Side-chain variants of a nanobody designed against EutK

The target was the BMC domain of the Escherichia coli microcompartment shell protein EutK: ALGLLEVDGMVAAIDAADAMLKAANVRLLSHEVLDPGRLTLVVEGDLAACRAALDAGCAAAMRTGRVISRKEIGRPDDDTQWLVT

The starting nanobody, numbered sequentially, was: QLQLVESGGGLVQAGGSLRLSCTASGRAHVMGWFRQGPGKEREFVASILVIISYTYYADSVKGRFTISRDNAKNTLYLQMNSLKSEDTAVYYCAKESDDDTHVLLDDPASYGVWGKGTRVTVSS

In silico complex, binder last:
Amino acid sequence: ALGLLEVDGMVAAIDAADAMLKAANVRLLSHEVLDPGRLTLVVEGDLAACRAALDAGCAAAMRTGRVISRKEIGRPDDDTQWLVT
Amino acid sequence: QLQLVESGGGLVQAGGSLRLSCTASGRAHVMGWFRQGPGKEREFVASILVIISYTYYADSVKGRFTISRDNAKNTLYLQMNSLKSEDTAVYYCAKESDDDTHVLLDDPASYGVWGKGTRVTVSS
């Protein structure tokens, strides 16, 4: 499964990434600046780990910025690790 | 407002190839292609998590179809090779629902913005 978190505020986004990695067994696949002052974070892990990471990341981001988007991304039949290109 | 416009459909012989295009007028995190054949329910074809180009395919098209995105043109592509008569359908481009926090890549219920479709006919 994958977790996607888009955060408005660069300090908030860095804090969110740190919180996500500390809260669960996930790895950060990407961080992209798509608009000025926004960062989109993508992590990978099993579904439960991605949910825990997103919860922690959202909480951290909301202290100094705001969450634009939060998505849990998966298949319906399992929680198998996905290939990333 | 985000809008999705498909193009590239047509008539092609079995074994042939087509490339479908979908232009978007806004931002998306997940985009996908679905299709609906005569008398069938809409079925999943392929999806992409745009930012990292993570792709996911239905088993029936894996190895034959390739989803991709050109970020500069804000255009989603579906390259369809080795086409079979079973691939005959109206193909729809779709984007994830804005207000959903859970996206299943192969579930049409996870998608909230749809194009009008482009028809692909594969003749024998």

All structures and binding outcomes here are predictions, with no affinity measurements behind them.

The first mutant, D100E/H102R/V103K/L105T, looked like a large step backward in predicted binding. In the starting design, D100 and H102 hydrogen-bonded to target K71 and E72, while V103 and L105 paired backbone to backbone with the target strand at E72 and G74. The mutant could not be placed reliably on the target, so no single mutation could be blamed. The starting design remained the incumbent, the best so far and the parent of the next mutant.

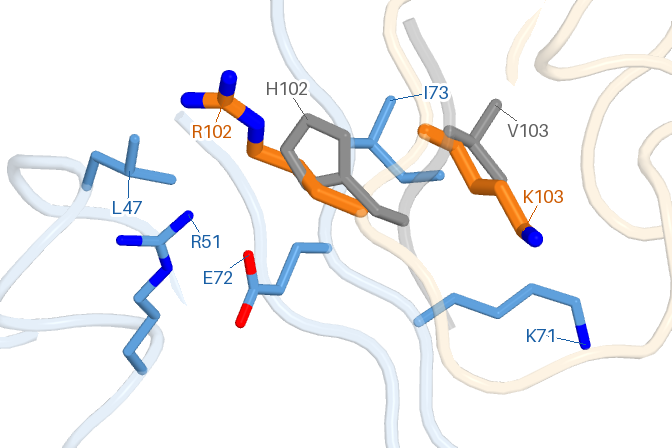
V103K and H102R near target K71, E72 and I73, with old side chains gray, new ones orange and target residues blue. In every panel, a dashed line is a polar contact in that particular model; the discussion ignores those that don't recur across predictions.

S97D/L104N was expected to leave the complex about as stable, and was not kept. D97 preserved a backbone hydrogen bond to target K71. L104 had rested against target G74, R75 and P76, whereas asparagine only grazed G74, and binder R27 lost its salt bridge to target E6. These contacts appeared dispensable here.

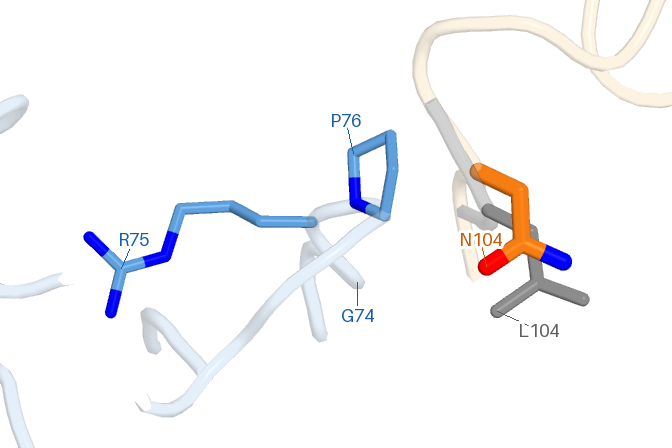
L104N beside target G74, R75 and P76.

The modelled interaction of V30I/Y54R/L104N/L105V gained strength, and this mutant became the incumbent. Y54 had lain against target L2 and W82; arginine instead formed a salt bridge with target E44. The larger I30 packed against target I73, which valine had scarcely reached. N104 met target P76 and W82, V105 kept the backbone pairing, and binder D106 gained a salt bridge to target R75. Charge pairing and fuller packing plausibly helped, although no mutation was isolated.

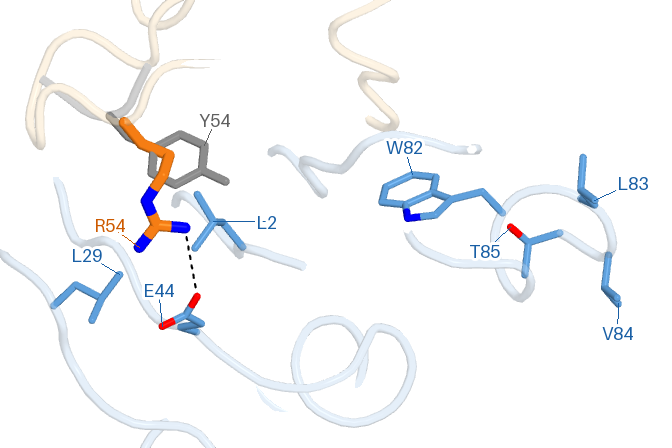
Y54R among target L2, L29, E44 and W82.

I51V/D100S/V103I looked neutral in the prediction and was set aside. The smaller V51 still touched target E32, T40 and V42, and S100 retained the hydrogen bond to target K71, as one might expect of a backbone contact. I103 added packing against target K71 and I73, but binder H102 lost its hydrogen bond to target E72.

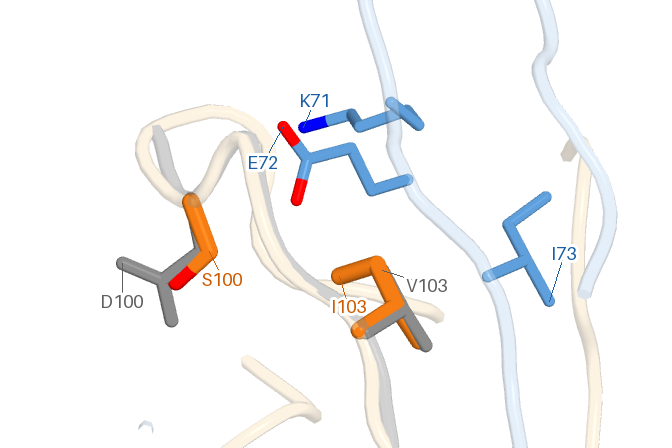
V103I and D100S along target K71, E72 and I73.

V50L/I52V/D100T/T101S was expected to weaken the complex and was dropped. Neither residue at position 50 touched the target consistently, V52 settled against target V42, and positions 100 and 101 kept their backbone bonds. These contacts explained little. The cost may have been indirect, since binder I51 left target V42 and binder R54 approached the like charge of target R27.

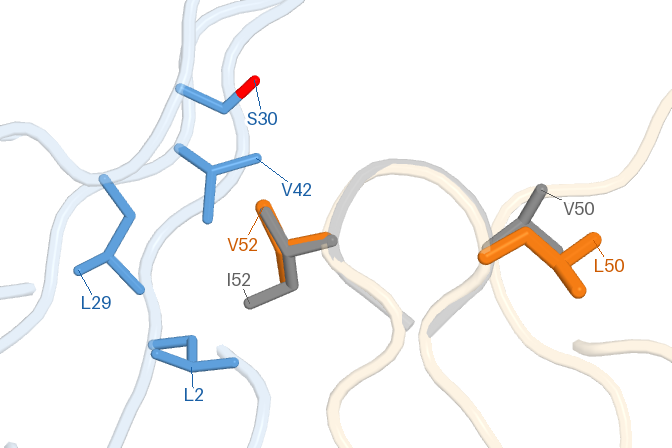
I52V and V50L with target L2, L29, S30 and V42.

With S97D/V103I, the computed interaction kept roughly the strength of the incumbent, which stayed in place. Both positions held their backbone bonds. Isoleucine's extra carbon again brought contact with target K71 and I73, without evident benefit.

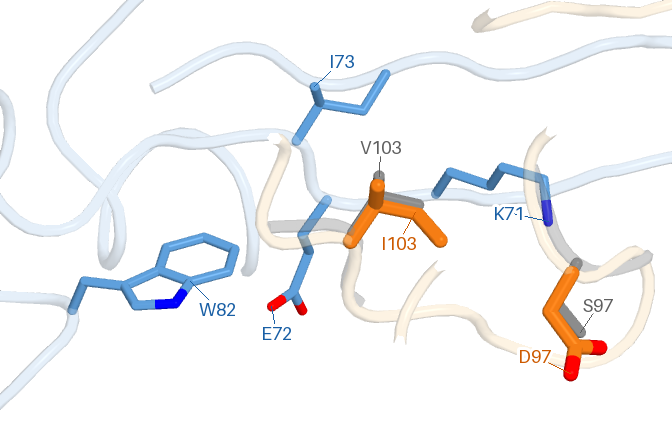
V103I and S97D near target K71, E72, I73 and W82.

The I30M/L49M/D98W mutant appeared level with the incumbent in predicted binding and was not adopted. Flexible methionine loosened the contact of position 30 with target I73, while at position 49 it reached target V42 as well as I73, perhaps an even trade. W98 made the same backbone bond to target K71 as aspartate had.

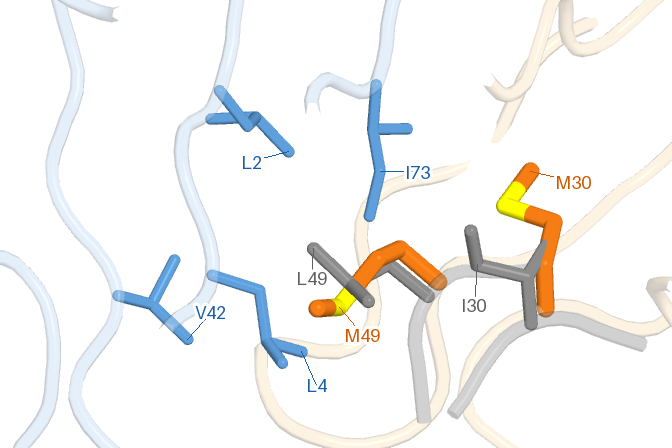
L49M and I30M beside target L2, L4, V42 and I73.

D100W/H102F/V105T was predicted to give a weaker complex and was discarded. W100 lost the backbone bond to target K71 and merely brushed target V67 through R70. F102 lay against target L47 and the strand, but its ring could not replace histidine's hydrogen bond to target E72. T105 added a hydrogen bond to target G74 while giving up valine's packing. The new contacts apparently failed to repay these losses.

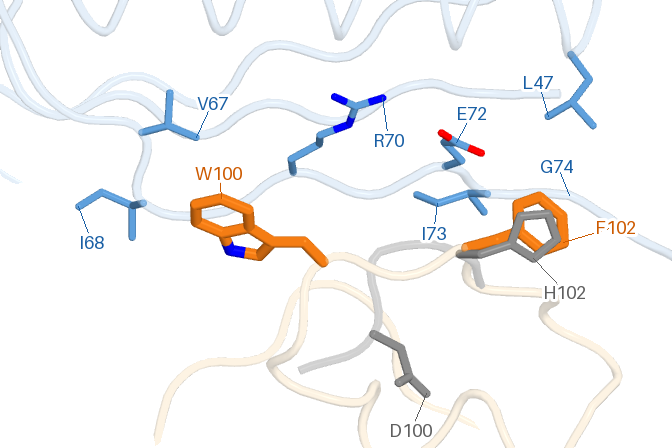
H102F and D100W with target L47, V67, R70 and E72.

The modelled interaction of R27N/R54Y/H102Y lost strength, and the incumbent stood. Binder R27 had formed salt bridges with target E6 and D35, and R54 with target E44. The short, neutral N27 hardly reached D35, while Y54 rested on target L2 and L29. Y102 packed broadly and hydrogen-bonded to target Q81, but the lost charge pairs probably mattered more.

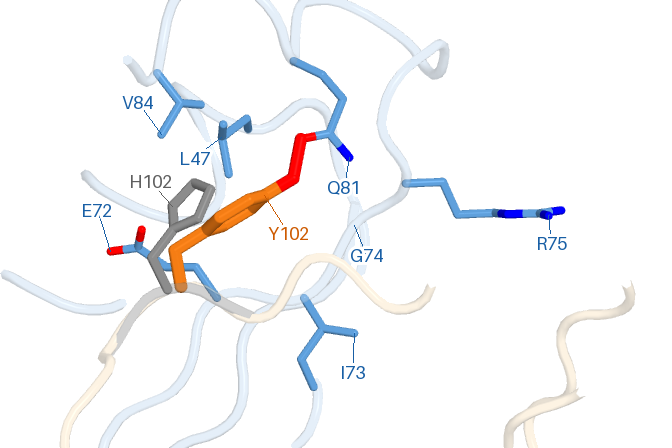
H102Y among target L47, E72, Q81 and V84.

R54L/N104V looked like a step backward in the prediction and was also dropped. Leucine could not pair with target E44 and only skimmed target L2, while position 104 moved from target P76 and W82 to D79. This second setback on removing R54 supported a role for its salt bridge, though other mutations accompanied both removals.

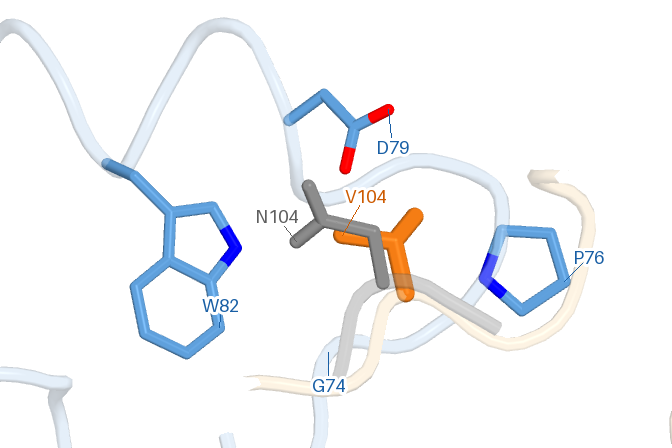
N104V near target G74, P76, D79 and W82.

H29D/N104E/V105A was expected to loosen the complex and was not kept. D29 exchanged histidine's hydrogen bond to target E6 for a salt bridge with target K71, and E104 left target P76 for G74 and the R75 backbone. A105 still paired with target G74 but lost valine's packing. Reduced packing, or a carboxylate near acidic target E6, may have outweighed the new salt bridge.

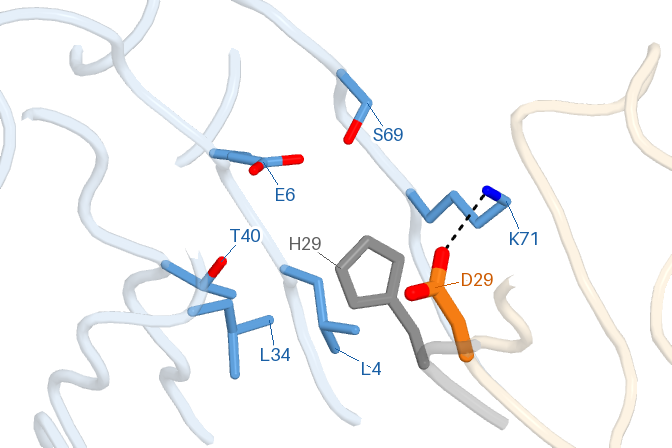
H29D beside target L4, E6 and K71.

With T101Q/V103S/N104M/D106Y, the computed interaction fell below that of the incumbent, which was retained. Backbone pairing survived at positions 101 and 103, and S103 added a hydrogen bond to target K71. However, M104 lost contact with target P76, and Y106 traded the salt bridge to target R75 for packing and a hydrogen bond to target D79. Losing that charge pair was one possible cause.

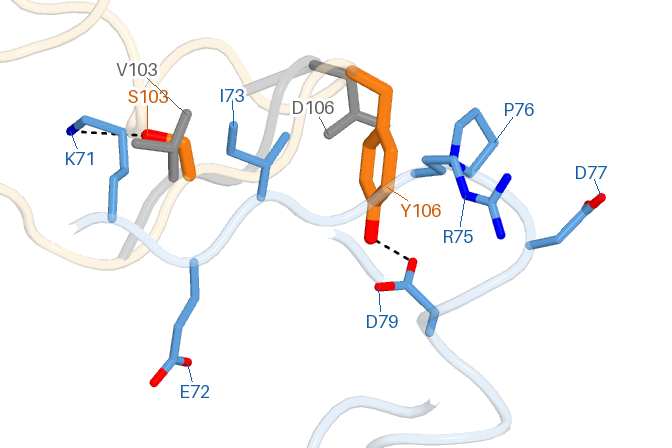
V103S and D106Y with target K71, R75, P76 and D79.

L49I/D100S looked like an improvement in predicted binding and became the incumbent. I49 touched target I73 as leucine had, and S100 kept the backbone bond to target K71. The gains lay elsewhere, as binder I52, Y56 and E96 packed against target L29, R75 and K71, respectively. The β-branched isoleucine may have adjusted the fit, but the direct contacts left the result unexplained.

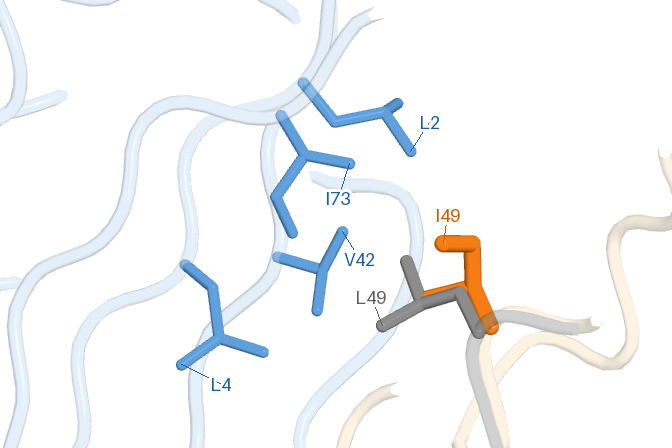
L49I among target L2, L4, V42 and I73.

I51V/I52V/H102S was expected to leave binding essentially unchanged and was passed over. V51 gave up target S30 and T40, but both valines still met target V42, and S102 preserved the hydrogen bond to target E72. Smaller residues seemed adequate when they offered similar chemistry.

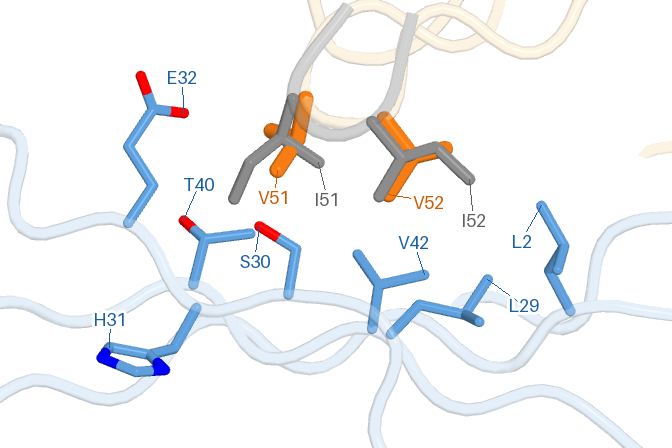
I51V and I52V near target L29, E32, T40 and V42.

The modelled interaction of V50W/S97D/V103I gained a little strength, making this mutant the incumbent. D97 kept its backbone bond, I103 again added packing against target K71 and I73, and W50, like valine, made no lasting target contact. Because S97D/V103I had been neutral earlier, an indirect effect of W50 was possible, but the parent had also changed.

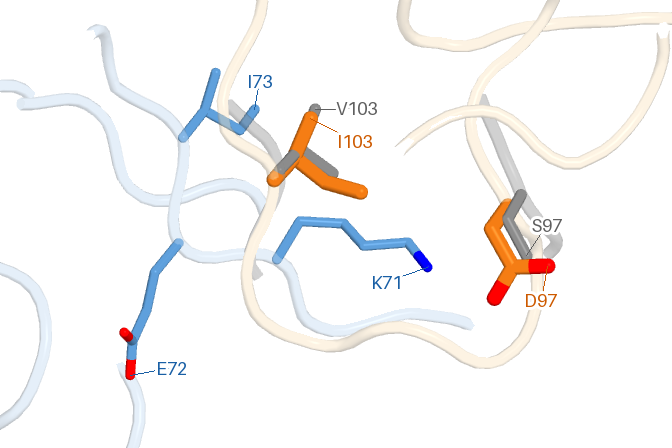
V103I and S97D along target K71, E72 and I73.

H29Y/N104L looked neither better nor worse in the prediction and was not adopted. Y29 kept the hydrogen bond to target E6 and extended to target S69, while L104 touched target G74 as well as P76. Binder I51 and I103 lost contact with target E32 and K71, respectively, perhaps cancelling those gains.

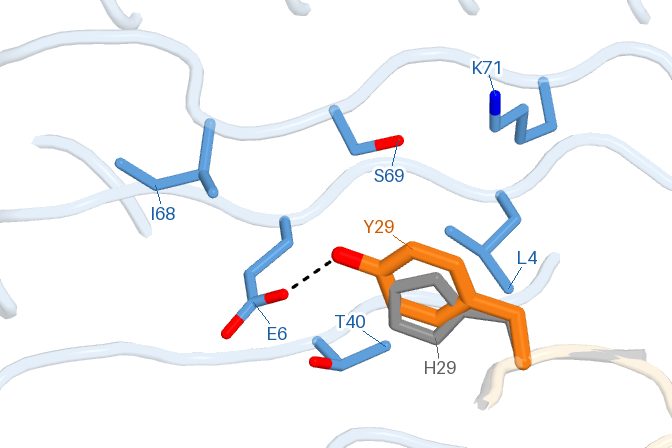
H29Y beside target L4, E6 and S69.

The best design overall carried V30I/L49I/V50W/Y54R/S97D/D100S/V103I/L104N/L105V. It was predicted to bind far better than the starting nanobody, with moderate confidence in the modelled interface. Its sequence was: QLQLVESGGGLVQAGGSLRLSCTASGRAHIMGWFRQGPGKEREFVASIIWIISRTYYADSVKGRFTISRDNAKNTLYLQMNSLKSEDTAVYYCAKEDDDSTHINVDDPASYGVWGKGTRVTVSS

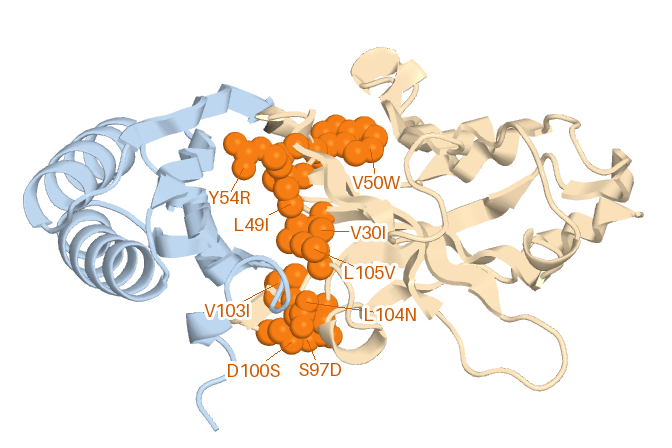
The final complex, with the target pale blue, the binder pale orange and side chains that differ from the start as orange spheres.

The predictions favored a binder that followed the target strand from K71 to G74, with backbone pairing at binder positions 101, 103 and 105 and further backbone bonds at 97, 98 and 100. They favored branched aliphatic side chains at binder positions 30, 49, 51, 52 and 103, covering target L2, L29, V42 and I73, and valine at 105 against target R75. Around this packing, the preferred designs paired binder R54 with target E44 and binder D106 with target R75, and kept hydrogen-bonding side chains at 29 and 102 for target E6 and E72.

The predictions disfavored combinations that removed those salt bridges or put aspartate at binder position 29, tryptophan at 100, phenylalanine or tyrosine at 102, or alanine or threonine at 105. The largest predicted loss included long, positively charged side chains at 102 and 103. Since every mutant carried several mutations, these cautions applied more firmly to the combinations than to any one residue.